# Design review: a minibinder against a DUF2505 protein

The target was a DUF2505 domain-containing protein from Pseudonocardiaceae.

Target sequence: MASRIEHRAEYPNGVSEVFRAETSEEALTARLAEIGGKNSALLSHSADDDGARYTLRQGIEADKLPQIVRKLQPGDLYVDREHTFTRDGDGYTGTARATVSGMPGEITARTELRPRGDGSVVETRGEVKVRIPLVGGKLESFVAGELTKLLAREAQFSREWLGRAAR

Starting binder: SRKLTRKEVIYMFTIVALYAKFATKEELEEVYEEMKEFVKNSEDPEEALKWVEELFEELFAEF

Predicted structure:
């Protein structure tokens, strides 16, 4: 069983501006500093006008975890995210894959960035699929909900970033 | 089929800990029973069950 993620963000900015805000090294570094958590990092990055590929690491602070978890896994936990974008017509399509501390293939998503009116829209469709059995659909649904909230926070960061750059 | 690694068990503990912050006590009790069954297919089930008990003792203390 898999739980789905759907998120839509609209921007007043054109596709190229939104693409740069979502994929530039400067923007990604700033976003990680603001919402990436402890020991976050941009692990790899390449981008030009035709596409991007990057890997982010976002941490979960150890002091926010139960004592038994901290005992069993000293140090922070990480989510690693691999992203690609490719120009596709008048917009971009992207893929993402996320793993927790090296556990591959558990969360995947596709993104479309398209013109809409005078601005742009980014639509994300994803799936939480655990390679190990979850103990219940409630955990999968919870994770999907939290990922949707993260996408919303990242979209809000991008809107603010684009607003500052427009000045 | 294959046994759960230590990392996979700890991964589930982290998800459960986050879930517990928003769950009702009854929802957490359901997950507790499921987790006891879940860890039986781990590399060291006896140790993992002990960890499940420690985890949920801590989580239930919040109620």
């Amino acid at each position: 069983m898999a739980s789905r993620i759907e998120h839509r963000a609209e921007y007043p900015n054109g596709v190229s501006e939104v693409f740069r805000a979502e994929t530039s090294e400067e923007a990604l570094t700033a976003r990680l500093a603001e919402i990436g958590g402890k020991n976050s990092a941009l692990l790899s990055h390449s981008a030009d006008d035709d596409g991007a590929r990057y890997t982010l690491r976002q941490g979960i602070e150890a002091d926010k975890l139960p004592q038994i978890v901290r005992k069993l896994q000293p140090g922070d936990l990480y989510v690693d995210r691999e992203h690609t974008f490719t120009r596709d017509g008048d917009g971009y399509t992207g893929t993402a894959r996320a793993t927790v501390s090296g556990m591959p293939g558990e969360i995947t998503a596709r993104t479309e960035l398209r013109p809409r009116g005078d601005g742009s829209v980014v639509e994300t469709r994803g799936e939480v699929k655990v390679r190990i059995p979850l103990v219940g659909g409630k955990l999968e649904s919870f994770v999907a909900g939290e990922l949707t909230k993260l996408l919303a926070r990242e979209a809000q960061f991008s809107r603010e970033w684009l607003g500052r750059a427009a000045r | 089929s294959r046994k759960l690694t230590r990392k996979e068990v700890i991964y589930m503990f982290t998800i459960v800990a986050l879930y517990a912050k928003f769950a009702t006590k009854e929802e957490l009790e359901e997950v507790y029973e499921e987790m006891k069954e879940f860890v039986k297919n781990s590399e060291d089930p006896e140790e993992a069950l002990k960890w499940v008990e420690e985890l949920f003792e801590e989580l239930f203390a919040e109620f």

All structures and effects on binding described here were computed by a prediction model, and none was measured in a laboratory.

## Leucine in place of Trp51

Leucine in place of Trp51, in the binder's third helix, left predicted binding about the same. The tryptophan had rested against target Ile68 and Leu72, whereas leucine reached only Leu72, and binder Glu54 lost its salt bridge to target Lys71. Neither lost contact appeared essential. The starting design remained the incumbent, the best so far.

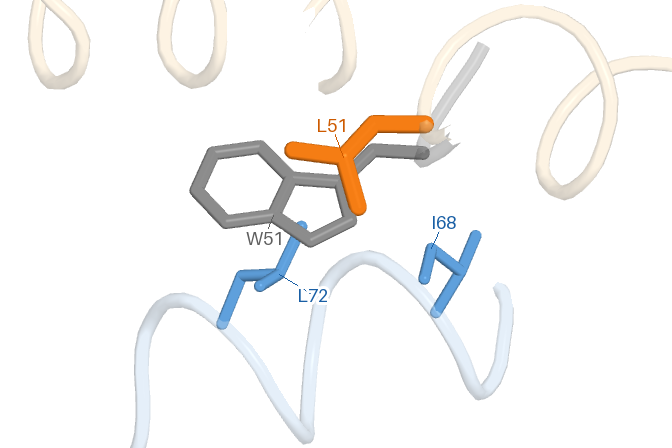
Leucine (orange) in place of binder Trp51 (gray), with target Ile68 and Leu72 (blue). The close-ups each come from a single predicted structure, whose polar contacts are dashed; the description keeps to bonds found in a majority of the models.

## Phenylalanine in place of Met12, histidine in place of Phe38

The calculation was indifferent to phenylalanine in place of Met12 with histidine in place of Phe38, in the binder's first and second helices respectively. Phe12 kept methionine's contacts with target Ile132 and Leu134 and added Val130. His38 traded packing against target Pro133 and Val135 for contact with Leu134 and a hydrogen bond to the Pro133 backbone. Neither edit was kept.

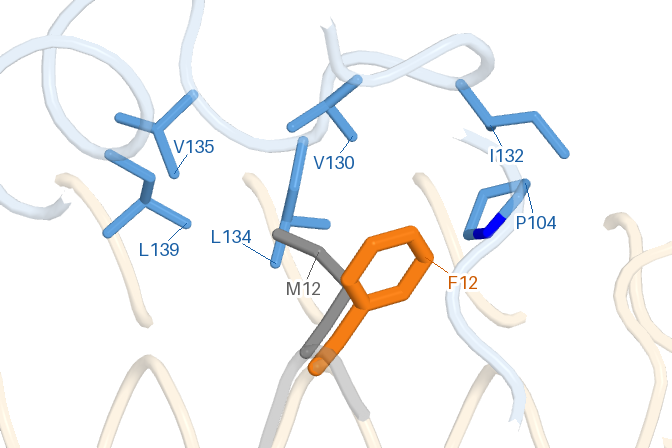
Phenylalanine in place of binder Met12, with target Val130, Ile132 and Leu134.

## Phenylalanine in place of Tyr11 and Leu18

Phenylalanine in place of both Tyr11 and Leu18, in the binder's first helix, gave a better predicted binder and a new incumbent. Position 11 kept target Met103 and gained Val100, while position 18 kept target Phe142 and gained Ile60 and Leu65. Shedding a hydroxyl and enlarging a hydrophobic side chain could each suit these nonpolar surfaces, but their contributions were not separated.

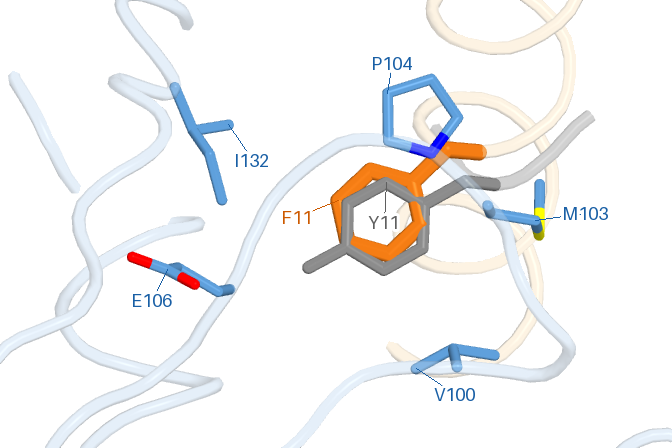
Phenylalanine in place of binder Tyr11, with target Val100, Met103 and Pro104.

## Tryptophan in place of Lys7

Tryptophan in place of Lys7, in the binder's first helix, was disfavored by the calculation and dropped. Lysine had only grazed target Gly102 and Pro104. Tryptophan lay against target Gln73, Ser101 and Gly102 and hydrogen-bonded to the Gly102 backbone. These added contacts did not explain the decline.

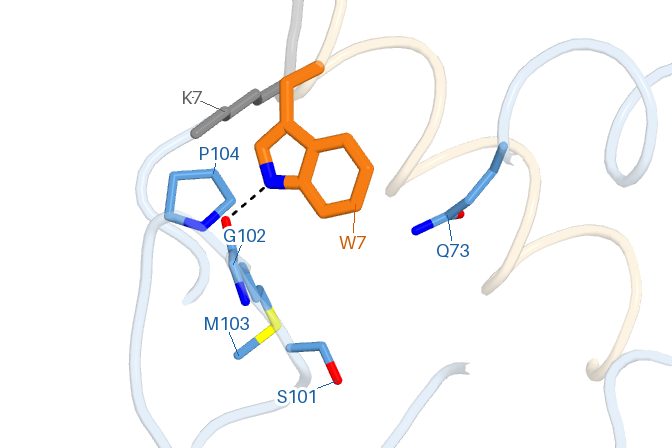
Tryptophan in place of binder Lys7, with target Gln73, Ser101 and Gly102.

## Aspartate in place of Glu8, serine in place of Ala17

With aspartate in place of Glu8 and serine in place of Ala17 in its first helix, this mutant was expected to be a stronger binder and became the incumbent. The shorter Asp8 largely withdrew from target Pro104, and Ser17 met target Pro66 as alanine had. Elsewhere, binder Phe11 gained target Val130 and binder Ile15 gained target Val143. The helix may have settled more snugly, though neither edit could be credited alone.

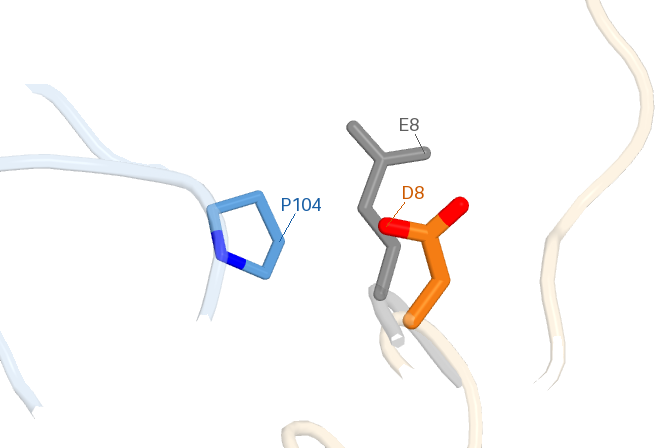
Aspartate in place of binder Glu8, with target Pro104.

## Threonine in place of Lys21, leucine in place of Glu34

Threonine in place of Lys21 in the first helix and leucine in place of Glu34 in the second made a poorer predicted binder, so the incumbent stood. Thr21 gave up lysine's faint contact with target Lys64. Leu34 still touched target Val135 but lost Leu134 and glutamate's hydrogen bond to the Val135 backbone. That bond, which a hydrocarbon side chain cannot form, was a plausible but unisolated cause.

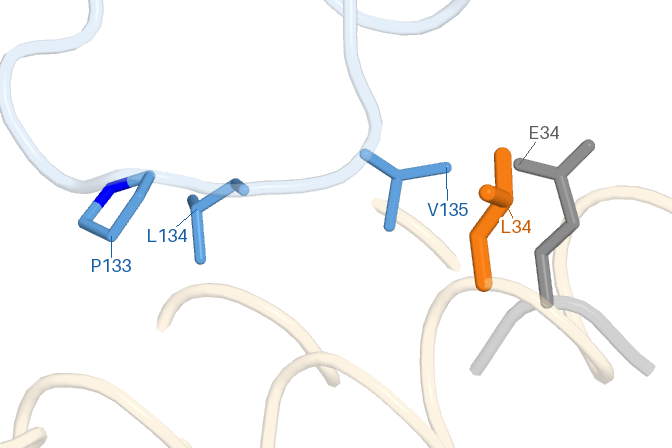
Leucine in place of binder Glu34, with target Pro133, Leu134 and Val135.

## Valine in place of Phe22, phenylalanine in place of Glu34

The mutant carrying valine in place of Phe22 and phenylalanine in place of Glu34 was expected to be a weaker binder and was set aside. Val22, in the first helix, retained target Phe142 and added packing and a backbone hydrogen bond with Lys138. Phe34 kept target Leu134 but lost Val135, hydrogen bond included. Binder Ile10, Phe11 and Met12 also parted from target Gln73, Val130 and Leu134 respectively, suggesting a wider shift that either edit might have caused.

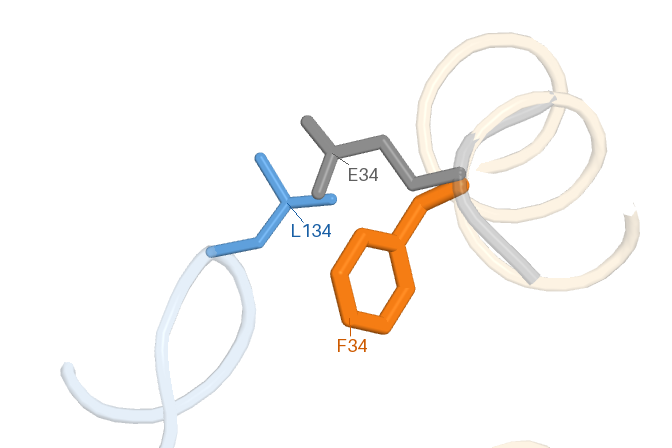
Phenylalanine in place of binder Glu34, with target Leu134 and the old binder overlaid on the new pose.

## Methionine in place of Asp8

Predicted binding hardly moved with methionine in place of binder Asp8, and aspartate stayed. The longer side chain settled against target Pro104, which aspartate had only brushed, while binder Glu54 lost its salt bridge to target Lys71. Extra packing here seemed to offer little.

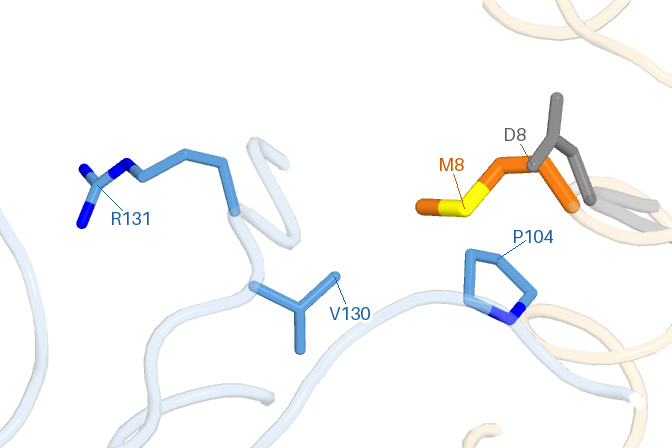
Methionine in place of binder Asp8, with target Pro104, Val130 and Arg131.

## Histidine in place of Phe22, isoleucine in place of Val31

Histidine in place of binder Phe22, with isoleucine in place of Val31 in the second helix, was neither favored nor disfavored by the calculation. The positions kept their respective target partners, Phe142 and Val135, which may explain the tolerance. Binder Glu27 also gained a salt bridge to target Lys138. The incumbent was unchanged.

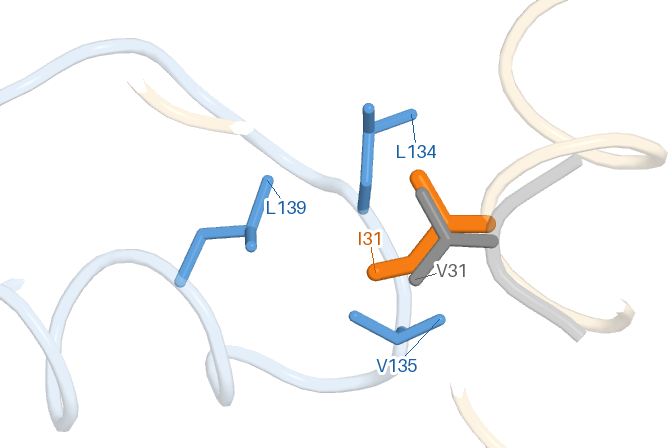
Isoleucine in place of binder Val31, with target Leu134, Val135 and Leu139.

## Valine in place of Phe11

Valine in place of Phe11 produced a poorer predicted binder and was discarded. The ring had spanned target Met103, Pro104 and Val130, whereas valine reached only Gly102 and Met103. Binder Ile15 lost target Val143 as well. Hydrophobicity alone was apparently insufficient, and the site probably needed the ring's reach.

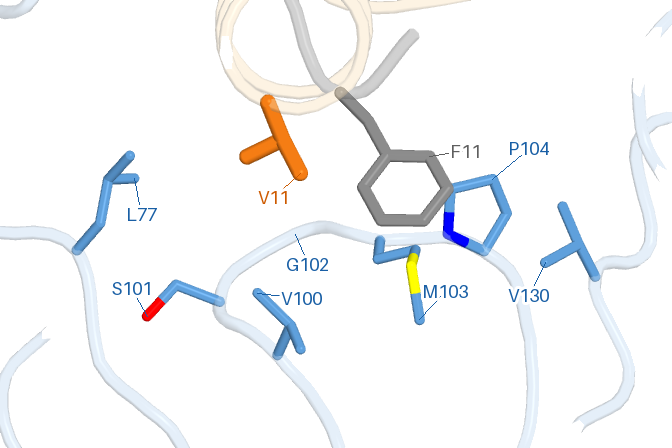
Valine in place of binder Phe11, with target Gly102, Met103, Pro104 and Val130.

## Isoleucine in place of Thr14

The calculation favored isoleucine in place of Thr14, in the binder's first helix, making this mutant the incumbent. Threonine had skimmed target Leu65, Val69, Leu77 and Met103. Isoleucine sat against Leu77 and Met103, probably filling a greasy hollow better than a small polar residue could. Binder Lys7 and Phe11 gained target Met103 and Val100 respectively, although binder Ile15 lost target Val143 and binder Glu54 lost its salt bridge.

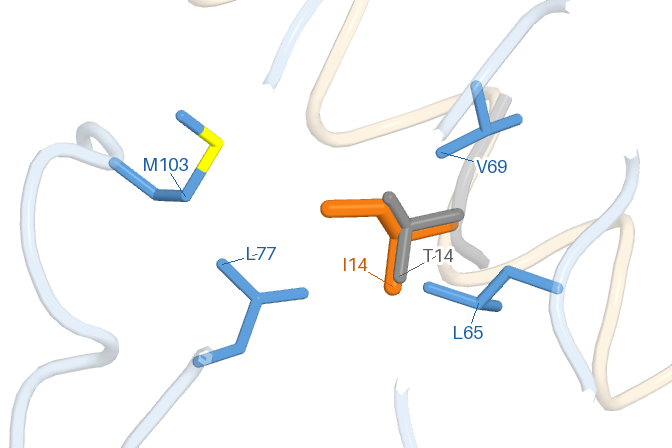
Isoleucine in place of binder Thr14, with target Leu65, Val69, Leu77 and Met103.

## Methionine in place of Arg2, isoleucine in place of Phe38

Methionine in place of Arg2, in the binder's opening loop, and isoleucine in place of Phe38 yielded a comparable predicted binder and were not retained. Met2 removed a positive charge near target Arg131, which gained a salt bridge with binder Asp8. Ile38 kept target Pro133 but lost Ile132, and binder Lys7 lost target Met103. Any relief of repulsion was perhaps small or offset.

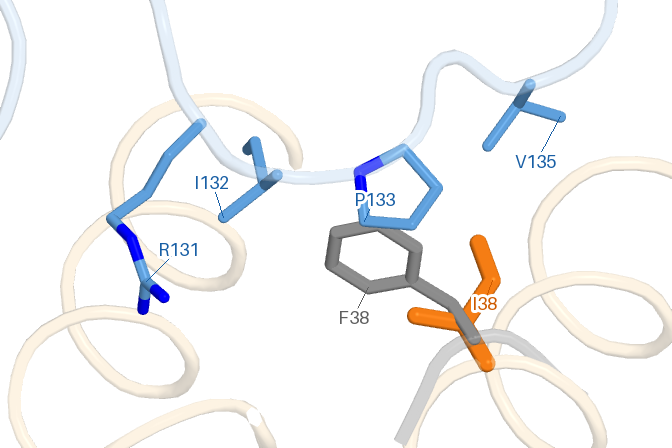
Isoleucine in place of binder Phe38, with target Ile132 and Pro133.

## Histidine in place of Phe22

On its own, histidine in place of binder Phe22 made no appreciable difference to predicted binding and was not adopted. Either ring leaned on target Phe142, suggesting that a more polar aromatic residue could serve here. Binder Lys7 lost a hydrogen bond to the backbone of target Gly102 without evident cost.

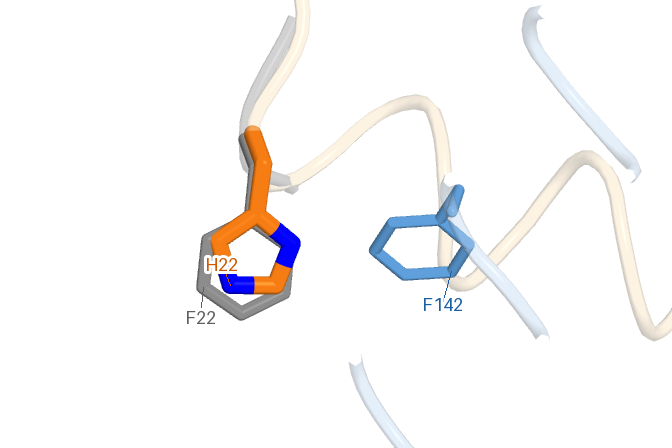
Histidine in place of binder Phe22, with target Phe142.

## Glutamate in place of Phe38

A mutant with glutamate in place of Phe38 was expected to bind about as well as the incumbent, which stayed. Glutamate kept target Pro133 and exchanged Ile132 for Val135, hydrogen-bonding to that residue's backbone. Binder Ile14 gained target Val69. The new contacts may have balanced the loss of the ring.

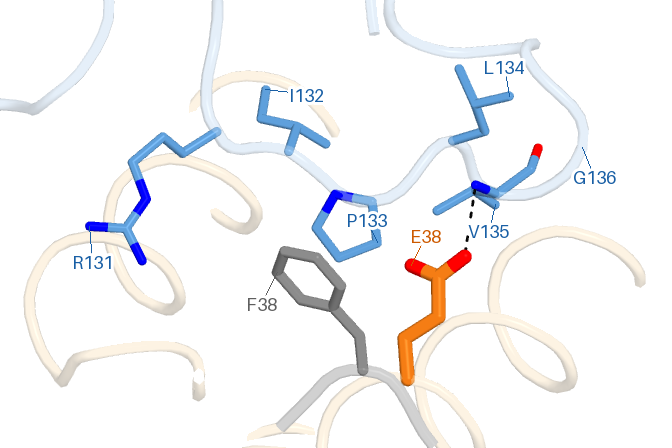
Glutamate in place of binder Phe38, with target Ile132, Pro133 and Val135.

## Alanine in place of Phe38

Alanine in place of binder Phe38 came out about level in the calculation and was not carried forward. It abandoned target Ile132 and Pro133 and scarcely reached Val135. Binder Leu4 picked up target Pro133, while binder Lys7 lost target Met103. Such tolerance of truncation implied that the ring contributed little.

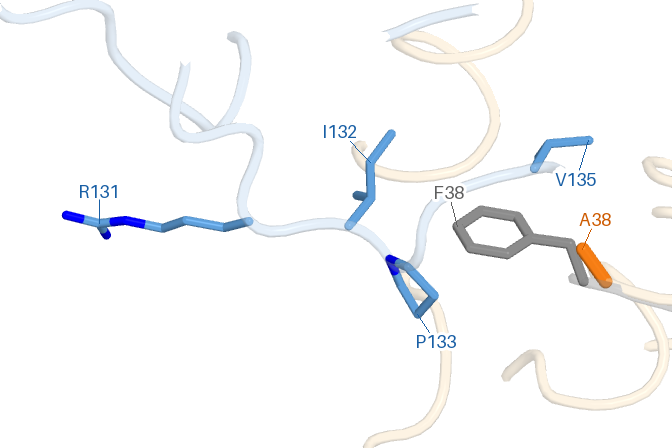
Alanine in place of binder Phe38, with target Ile132, Pro133 and Val135.

## Methionine in place of Phe13

Methionine in place of Phe13, in the first helix, made a better predicted binder that took over as incumbent. It preserved the ring's contacts with target Val69 and Leu72 and added Ile68, perhaps because a flexible chain followed this helical surface more closely. The gain came despite binder Lys7 losing target Gly102 and Met103, and binder Phe38 losing target Ile132.

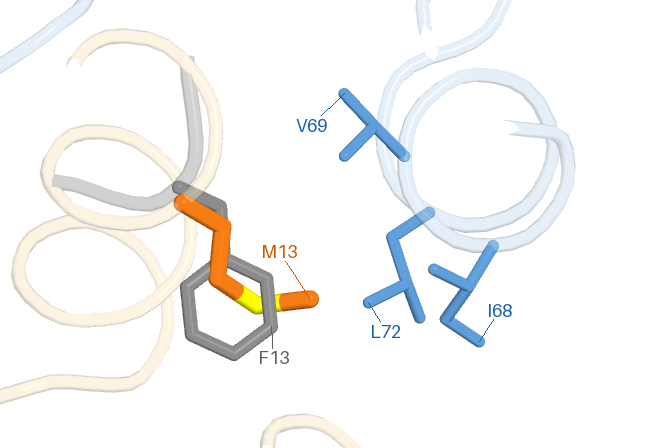
Methionine in place of binder Phe13, with target Ile68, Val69 and Leu72.

## Isoleucine in place of Asp8, methionine in place of Glu30

The calculation disfavored isoleucine in place of binder Asp8 combined with methionine in place of Glu30 in the second helix, and both were dropped. Ile8 exchanged a salt bridge with target Arg131 for packing against Pro104 and Ile132. Met30 lost the bridge to target Lys138 and found no lasting partner, although binder Glu27 took up that lysine. Lost charge pairing may have been responsible, but position 8 had earlier tolerated uncharged methionine, and neither edit was tested alone.

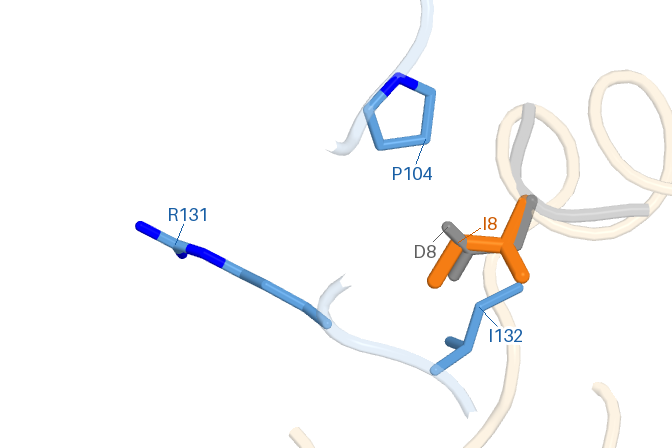
Isoleucine in place of binder Asp8, with target Pro104, Arg131 and Ile132.

## The retained edits

The best design overall was the mutant that introduced Met13, which also carried Asp8, Phe11, Ile14, Ser17 and Phe18. It was a far better predicted binder than the start, and its interface was modelled with confidence.

Final binder: SRKLTRKDVIFMMIIVSFYAKFATKEELEEVYEEMKEFVKNSEDPEEALKWVEELFEELFAEF

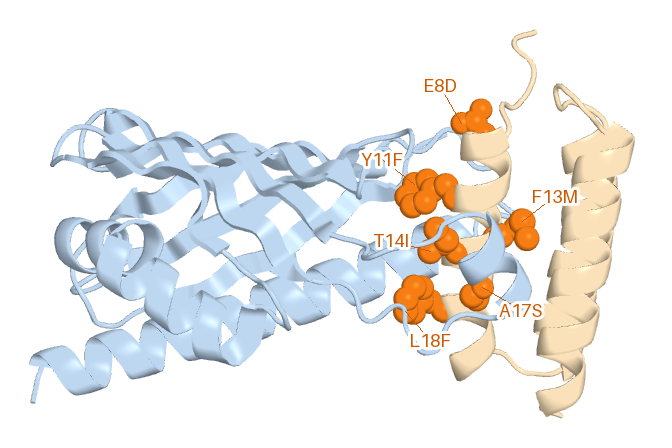
The final complex, with the target pale blue, the binder pale orange and side chains that differ from the start as orange spheres.

The predictions favored a closely fitted hydrophobic face on the binder's first helix, where every retained edit lay. Single edits supported phenylalanine over valine at 11, against target Val100, Met103, Pro104 and Val130, and flexible methionine at 13, against target Ile68, Val69 and Leu72. They also supported isoleucine at 14, although its packing was not among the final model's steady contacts. Binder Phe18, facing target Ile60, Leu65 and Phe142, was favored only within a pair, as were Asp8 and Ser17.

Around that face, the predictions favored keeping acidic binder residues: Glu30 by target Lys138, Glu34 by target Val135 and, less clearly, Asp8 by target Arg131. That evidence came from paired edits. Binder position 38 was permissive, 22 accepted histidine and 51 accepted leucine. The changes to avoid, by the calculation, were tryptophan at 7, a small side chain such as valine at 11, and combinations that put hydrophobic residues in place of Glu30 or Glu34.